Antibody Fv variants against a PDZ domain-containing protein

The target is a PDZ domain-containing protein from Bilateria: MTAPLLGGFGFNVKGQVSEGGQLRSLNGQLYAPLQHVSAVLPDGAAERANLRRGDRILQVNGVNVEGATHRHVVDLIKHGGDRLTMIVISVEDSEVDNSNYTSCQISCPP

The starting Fv, numbered sequentially along each chain: VH: QVQLQESGPGLVKPSETLSLTCTVSGFSVSRNNWHWVRQAPGKGLEWLGVIYRSGSTTYNTPFTSRLTISVDTSKNQFSLKLSSVTAADTAVYYCARQLRAVLGHWGQGTLVTVSS VL: EIVLTQSPDFQSVTPKEKVTITCRASQSVVQALHWYQQKPDQSPKLLIKHATILQSGIPSRFSGSGSGTDFTLTINSLEAEDAATYYCQQDDDTRFTFGQGTKLEIK

Predicted complex (target, then binder):
Amino acid sequence: MTAPLLGGFGFNVKGQVSEGGQLRSLNGQLYAPLQHVSAVLPDGAAERANLRRGDRILQVNGVNVEGATHRHVVDLIKHGGDRLTMIVISVEDSEVDNSNYTSCQISCPP
Amino acid sequence: QVQLQESGPGLVKPSETLSLTCTVSGFSVSRNNWHWVRQAPGKGLEWLGVIYRSGSTTYNTPFTSRLTISVDTSKNQFSLKLSSVTAADTAVYYCARQLRAVLGHWGQGTLVTVSS
Amino acid sequence: EIVLTQSPDFQSVTPKEKVTITCRASQSVVQALHWYQQKPDQSPKLLIKHATILQSGIPSRFSGSGSGTDFTLTINSLEAEDAATYYCQQDDDTRFTFGQGTKLEIK
Repeated sequence: MTAPLLGGFGFNVKGQVSEGGQLRSLNGQLYAPLQHVSAVLPDGAAERANLRRGDRILQVNGVNVEGATHRHVVDLIKHGGDRLTMIVISVEDSEVDNSNYTSCQISCPP
Repeated sequence: QVQLQESGPGLVKPSETLSLTCTVSGFSVSRNNWHWVRQAPGKGLEWLGVIYRSGSTTYNTPFTSRLTISVDTSKNQFSLKLSSVTAADTAVYYCARQLRAVLGHWGQGTLVTVSS
Repeated sequence: EIVLTQSPDFQSVTPKEKVTITCRASQSVVQALHWYQQKPDQSPKLLIKHATILQSGIPSRFSGSGSGTDFTLTINSLEAEDAATYYCQQDDDTRFTFGQGTKLEIK
């Protein structure tokens, strides 16, 4: 994995540069476009929290980020300090959870 | 659909190593984080540790010198070894699958008694 | 270490009553607090995740509330089958911890 680490939490995010967009179906629910986890560093904080590549990000530190720009999501993660709470929606593992989202609390290791 | 089953000896002598295996069916052991939790008779749940998808581990502080958790992908299993056991290590041992921040799938548990 | 203290340790309850169990964390875990049910001779079962989110397949009489350090599990109308020990668990630290448990028995 050669992608940059986001805020020391050991994952990267990809998604739209612009704001808004058409609602899309994800696990039977409609959302404005979501940023997604594009990479998870082995042995990092995100891996310990069981964050997975392909997870869609619905909230960062209590802030809803539906239809948000990539920059806005990255700024929320970077400026939240050494603790990160996200609500994410899994898309790559049919065995993970029956709910449409799960909270991941991630602490930045020293 | 995911099932976990603990196996191993029910009786272990003091000072020896307690060794348990969790067999996973319905899901690949290489695609998740896996936990061990124990419960002494009449007592509460005690978290022991986790092995992550990468193969790295985190152990509860009292066990860092005695506990090893490992994965065997060819058998779809993960295992626990606890060295230098005493009567205080007598407990029901559970394996569990991590679903994000929670333990959503548990084995049925296996009692291990540490006795001379 | 984040210590979770449950209250009460034990409660004798009557069916149809509302039951409230609390969990207090020694430091804020925000909403990284989860509830499990363990019936006699069974494995623990997840009830509520992230303080308030009911796990799929769990009856709606169960609910959770709280954030930070003070959390509550509520059983709105107790059924006889709800006699069990209930545990809270946190994942705010790299190491998980459980509360000591709250045992509910039917009168």

All structures and binding outcomes here are computed predictions, with no experimental measurements behind them.

1. VH Arg97Ile, placed in the starting design, shifts predicted binding unfavorably. This CDR-H3 arginine forms a salt bridge with target Asp93 and a hydrogen bond to the backbone of target Glu95. An isoleucine side chain can do neither, which probably explains the drop, although the variant cannot be placed reliably on the target.

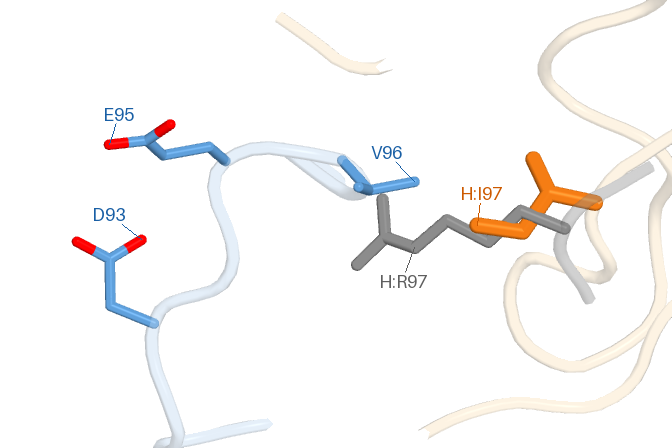
VH Arg97Ile, with the old side chain in gray, the new one in orange, and target Asp93, Glu95 and Val96 in blue. The close-ups each come from a single predicted structure, whose polar contacts are dashed; the text goes by what most predictions agree on, which may be fewer bonds.

2. VH Arg31Trp/Arg53Glu greatly weakens predicted binding. VH Arg31 hydrogen-bonds to target Arg52 through its backbone, while VH Arg53 bonds to target Asn50 and the Leu51 backbone. Glutamate might relieve the repulsion between VH Arg53 and target Arg52, but it cannot donate arginine's hydrogen bonds. No dependable pose emerges, and the bulky tryptophan may share the blame.

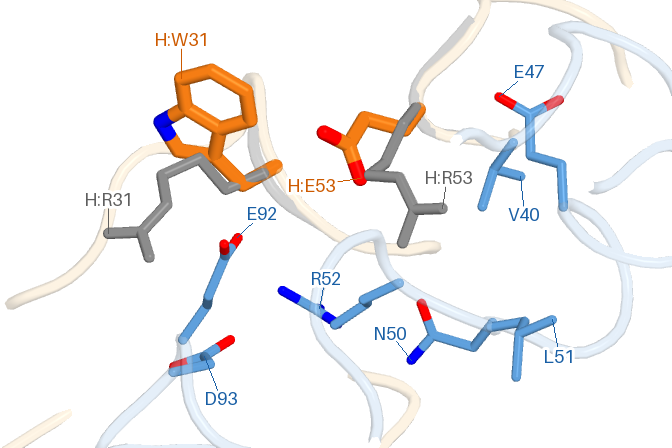
VH Arg31Trp/Arg53Glu laid onto the earlier pose, with target Asn50, Leu51 and Arg52.

3. Let's talk about VH Arg100Pro. It is predicted to hurt binding. From CDR-H3, the arginine makes a salt bridge with target Asp55, hydrogen-bonds to target Ser90 and the Asn50 backbone, and rests against target Thr102. Proline's contacts are uncertain, but it has no polar side chain to maintain this network and may also distort the loop.

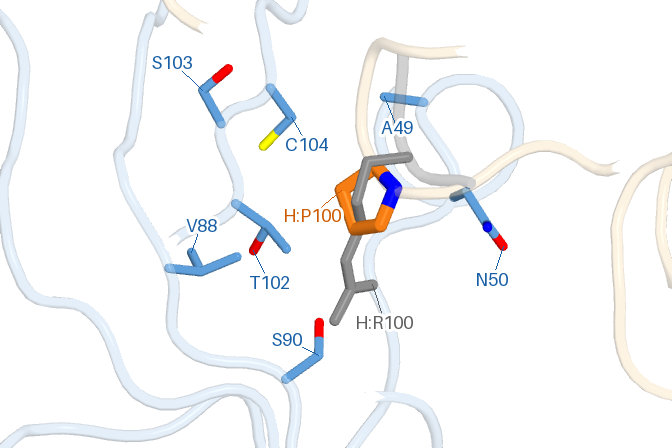
VH Arg100Pro with target Asn50, Val88, Ser90 and Thr102.

4. VH Gln98Ser, put into the still unchanged starting design, moves modelled binding sharply downward. The CDR-H3 glutamine hydrogen-bonds to the backbone of target Arg48 and lies against target Asn50, which its own backbone also bonds to. Serine is polar too, but is probably too short to span the same gap. The variant's structure is too uncertain to confirm that.

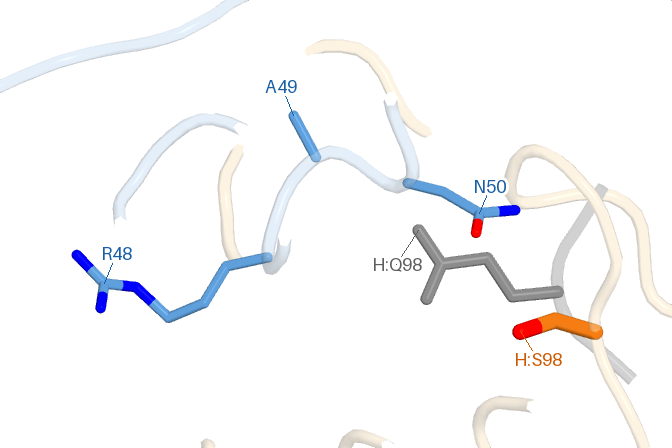
VH Gln98Ser with target Arg48, Ala49 and Asn50.

5. VH Gln98Ala/VL Asp92Trp is expected to weaken binding severely. Alanine removes the amide that reaches the target Arg48 backbone. In CDR-L3, tryptophan replaces an aspartate that pairs with target Arg83 and hydrogen-bonds to target Gln105. Either loss could be enough, and with no trustworthy model of the complex, the two cannot be separated.

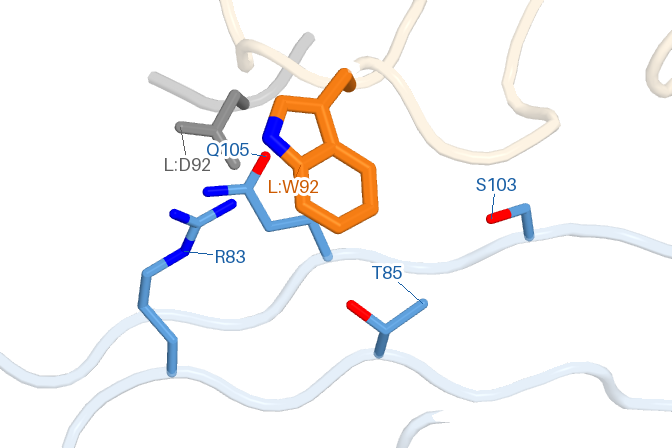
VL Asp92Trp with target Arg83, Thr85, Ser103 and Gln105.

6. Consider VL Ala32Ile. It hurts predicted binding badly. The small CDR-L1 alanine sits against target Gln105. Isoleucine offers more hydrophobic surface, but that only helps where there is room and a suitable partner. The variant has no well-defined placement, and a reasonable inference is that this polar stretch of target strand accommodates extra bulk poorly.

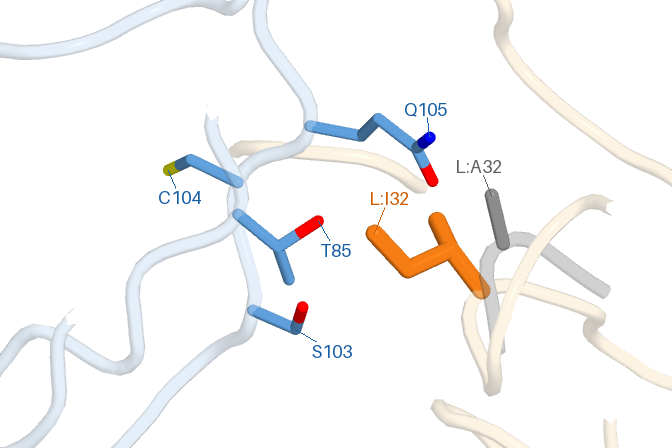
VL Ala32Ile laid onto the earlier pose, with target Thr85, Ser103 and Gln105.

7. VH Ala101Ser, placed in the starting design, shifts predicted binding favorably. The CDR-H3 alanine only grazes target Ser103, whereas serine hydrogen-bonds to the backbone of target Gln105. The hydroxyl seems to satisfy an available backbone group on the strand while adding very little volume. This variant becomes the best design so far, and the serine is carried forward.

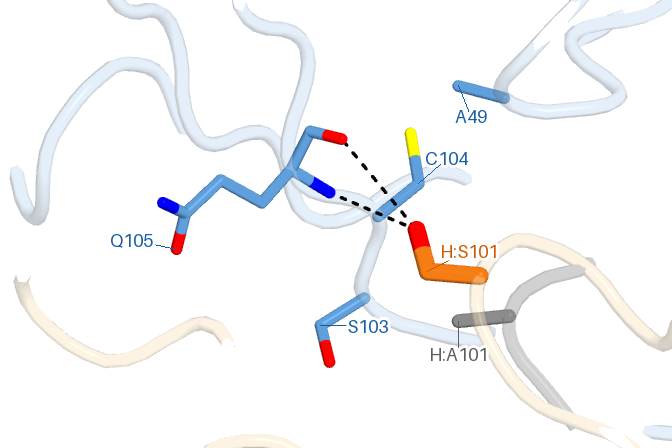
VH Ala101Ser with target Ala49, Ser103, Cys104 and Gln105.

8. VH Leu99His/VL Gln31Phe strongly weakens computed binding relative to the new best design. VH Leu99 only brushes target Asn50, and VL Gln31 has similarly little contact with target Gln105. Such marginal contacts do not explain so large a drop, and the variant gives no reliable structure to inspect. A lightly engaged position is not necessarily free to change.

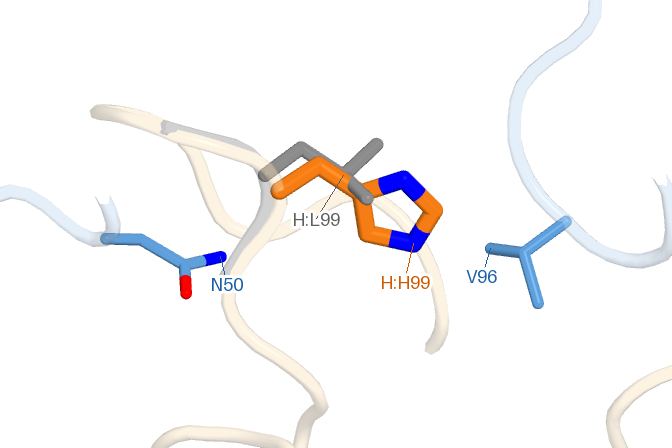
VH Leu99His with target Asn50 and Val96.

9. Let's talk about VL Asp92Ser. It is predicted to hurt binding a great deal. In the best design so far, the aspartate forms a salt bridge with target Arg83 and a hydrogen bond with target Ser107. Serine's contacts are unresolved, but it is shorter and uncharged. The lost charge pair is the likely cause, which also fits variant 5.

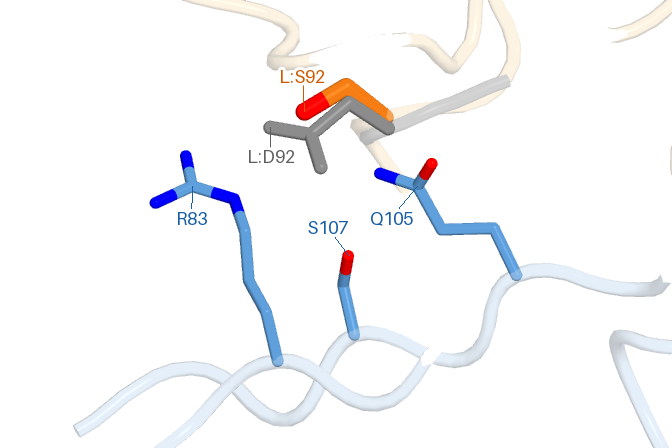
VL Asp92Ser laid onto the earlier pose, with target Arg83, Gln105 and Ser107.

10. VH Asn33Tyr/Ser56Ile, added to the best design so far, shifts expected binding very unfavorably. VH Asn33 in CDR-H1 hydrogen-bonds to the backbone of target Glu47, and VH Ser56 in CDR-H2 bonds to target Asp43. Tyrosine may be too large for the first site, while isoleucine offers an acidic partner no hydrogen-bond donor. The pose is uncertain, and neither replacement is tested alone.

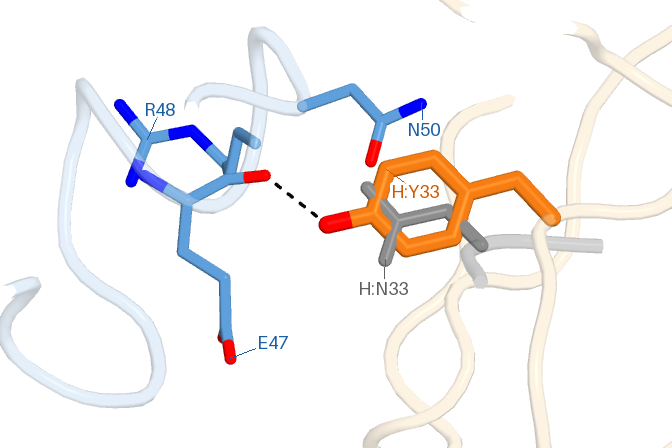
VH Asn33Tyr with target Glu47, Arg48 and Asn50.

11. VH Gln98Tyr/Arg100Ser weakens predicted binding by a wide margin. The glutamine engages target Arg48 and Asn50, and the arginine at this stage contacts target Asn50, Asp55, Thr102 and Cys104. No convincing complex results. A rigid ring probably cannot reproduce the amide's geometry, and serine lacks both the reach and the charge of arginine, so both replacements may contribute.

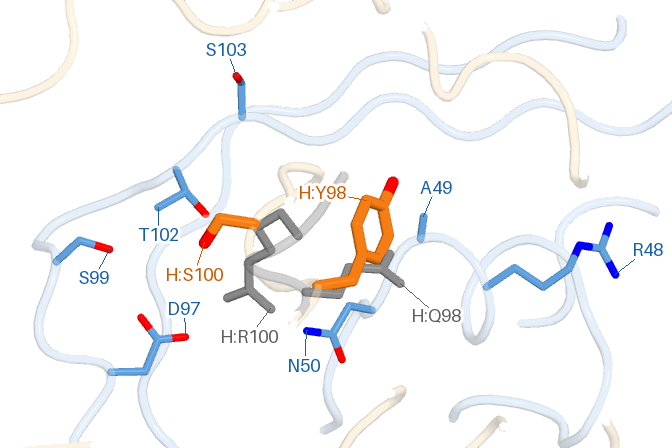
VH Gln98Tyr/Arg100Ser laid onto the earlier pose, with target Arg48, Asn50 and Thr102.

12. Take VH Tyr52Asp/VL Ser28Tyr. It does heavy damage to predicted binding. The CDR-H2 tyrosine lies against target Glu47 and Arg48 on a helix, so aspartate would give up that packing and bring negative charge near the glutamate. VL Ser28 bonds to target Arg83 through its backbone, which tyrosine could in principle preserve. Without a settled pose or separate variants, neither can be singled out.

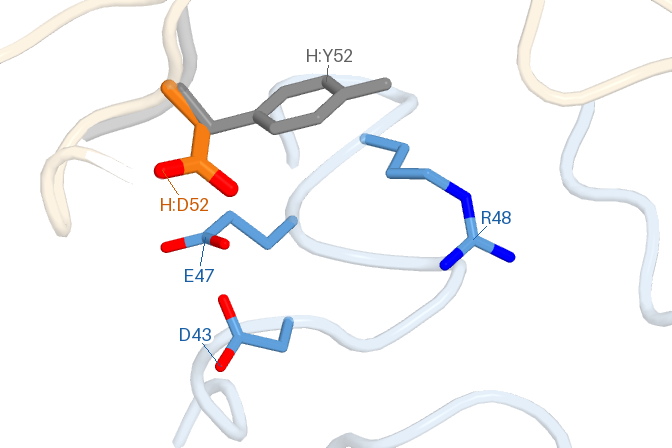
VH Tyr52Asp laid onto the earlier pose, with target Asp43, Glu47 and Arg48.

13. VH Phe27Leu/Arg100Glu, placed in the best design so far, shifts computed binding steeply downward. Leucine shrinks the CDR-H1 side chain that rests on target Asp93, and glutamate reverses the charge facing target Asp55. Repulsion from Asp55 plausibly outweighs any attraction to nearby target Arg52, but the new contacts are unknown and the lost aromatic ring may matter too.

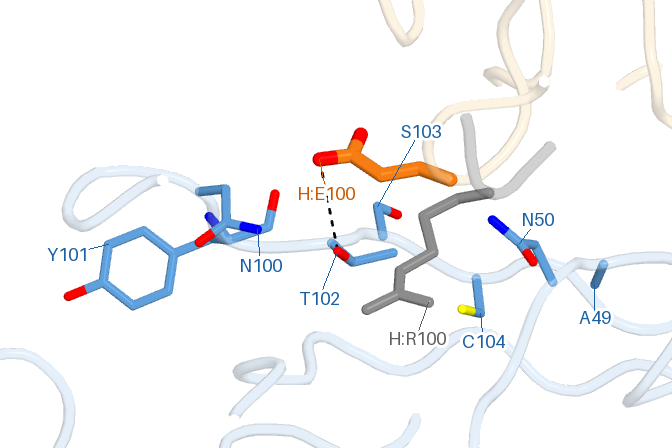
VH Arg100Glu with target Asn50, Thr102, Ser103 and Cys104.

14. VH Arg100His/VL Asp91His improves predicted binding. VH His100 trades the salt bridge with target Asp55 for a hydrogen bond and nestles against target Leu51, Val88, Thr102 and Cys104. Being mostly neutral, it should also ease the repulsion from target Arg52. VL Asp91 hardly reaches target Gln105, whereas VL His91 packs against target Ala49. Elsewhere, VH Ser101 gains a backbone-to-backbone hydrogen bond with target Ser103, and VH Asn33 and Arg53 gain packing on target Asn50 and Glu47, respectively. VH Tyr52 loses contact with target Glu47, as does VL Val30 with target Arg83. A snugger fit is the likely benefit, though the credit belongs to the pair. Both histidines are carried forward.

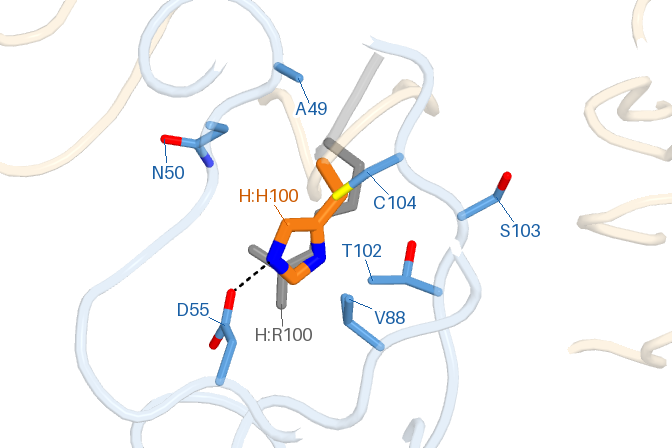
VH Arg100His with target Asp55, Val88, Thr102 and Cys104.

15. Let's talk about VL Ala32Leu/Gln90Lys. It hurts predicted binding compared with the updated best design. Leucine extends the alanine's contact with target Gln105 to target Thr85 and Ser103, and lysine bonds to Gln105 where the glutamine had no stable contact. However, the hydrogen bonds from VH Ser101 to the target Gln105 backbone and from VL Ser28 to target Arg83 disappear. Those losses seem to outweigh the gains, even though VH Arg31 no longer sits near the like charge of target Arg52.

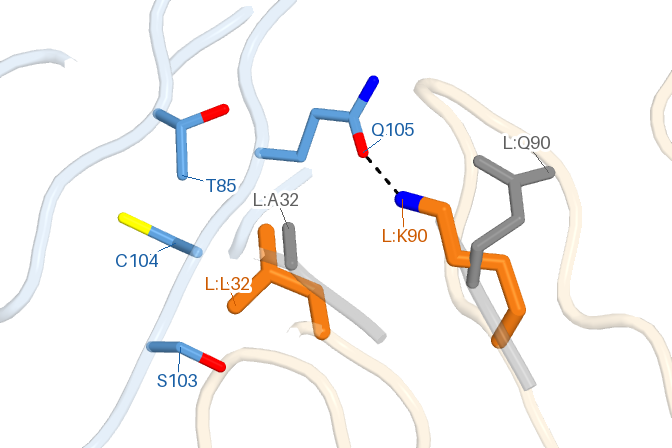
VL Ala32Leu/Gln90Lys with target Thr85, Ser103, Cys104 and Gln105.

16. VH Ser101Thr, placed in the best design so far, leaves predicted binding about where it was. Serine bonds to the target backbone at both Ser103 and Gln105. Threonine has a bond to the Ser103 backbone and packs against target Ala49, Cys104 and Gln105, but lacks the Gln105 hydrogen bond. The extra packing apparently offsets that loss. Serine stays.

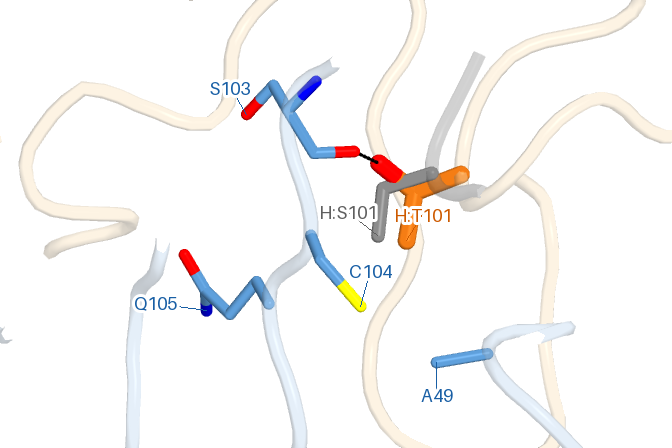
VH Ser101Thr with target Ala49, Ser103, Cys104 and Gln105.

17. VL Ala32Tyr greatly weakens modelled binding. The tyrosine keeps contact with target Gln105 and adds packing and a hydrogen bond with target Thr85. Meanwhile, VL His50 loses its hydrogen bond to target Ser103, and VL Asp92 loses its bond to target Ser107. Taken with the isoleucine and leucine variants, this suggests that bulk here costs the neighbors more than it gains locally.

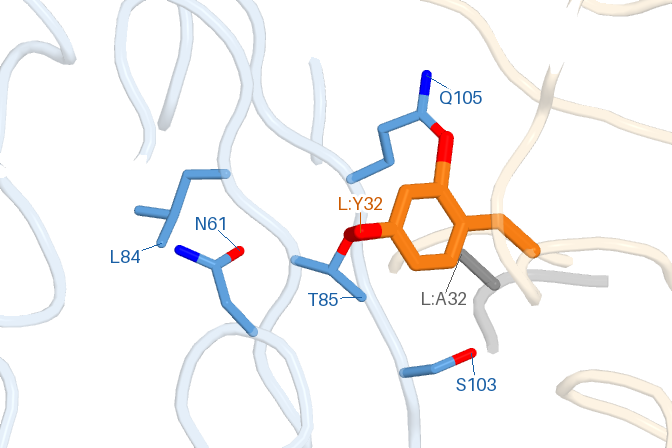
VL Ala32Tyr with target Thr85, Ser103 and Gln105.

The best design overall is variant 14, which carries VH Arg100His/Ala101Ser and VL Asp91His. It is predicted to bind far better than the start, and its interface is modelled with moderate confidence.

Its sequence: VH: QVQLQESGPGLVKPSETLSLTCTVSGFSVSRNNWHWVRQAPGKGLEWLGVIYRSGSTTYNTPFTSRLTISVDTSKNQFSLKLSSVTAADTAVYYCARQLHSVLGHWGQGTLVTVSS VL: EIVLTQSPDFQSVTPKEKVTITCRASQSVVQALHWYQQKPDQSPKLLIKHATILQSGIPSRFSGSGSGTDFTLTINSLEAEDAATYYCQQHDDTRFTFGQGTKLEIK

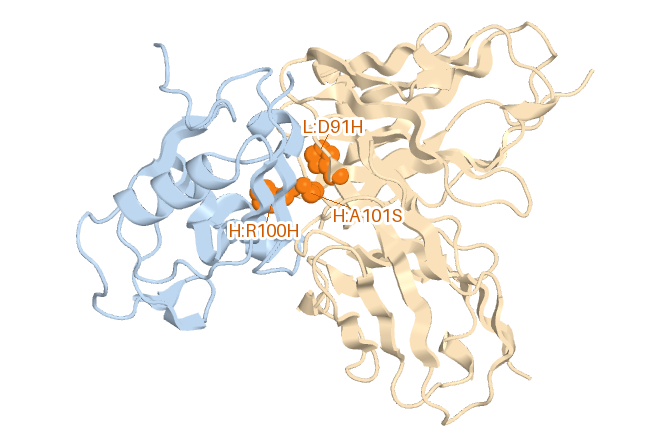
The whole final complex, with the target in pale blue, the binder in pale orange, and side chains that differ from the start as orange spheres.

The predictions favor a binder anchored by CDR-H3. That means a positive charge at VH 97 for target Asp93, and glutamine's long polar side chain at VH 98 for target Arg48 and Asn50. At VH 100 they favor a residue that both packs and bonds to target Asp55, with histidine doing best when accompanied by VL His91. At VH 101, a small hydroxyl-bearing residue, serine or threonine, suits the target strand from Ser103 to Gln105.

Around that core, they favor an acidic VL 92 opposite target Arg83 and a small VL 32 against target Gln105. The evidence from paired replacements is less direct, but supports keeping hydrogen-bond donors at VH 33, 53 and 56 and an aromatic ring at VH 52, facing the target between Asp43 and Leu51.

They disfavor removing the salt bridges at VH 97 and VL 92, shortening VH 98, putting proline at VH 100, and enlarging VL 32, where new contacts can come at the expense of hydrogen bonds already in place.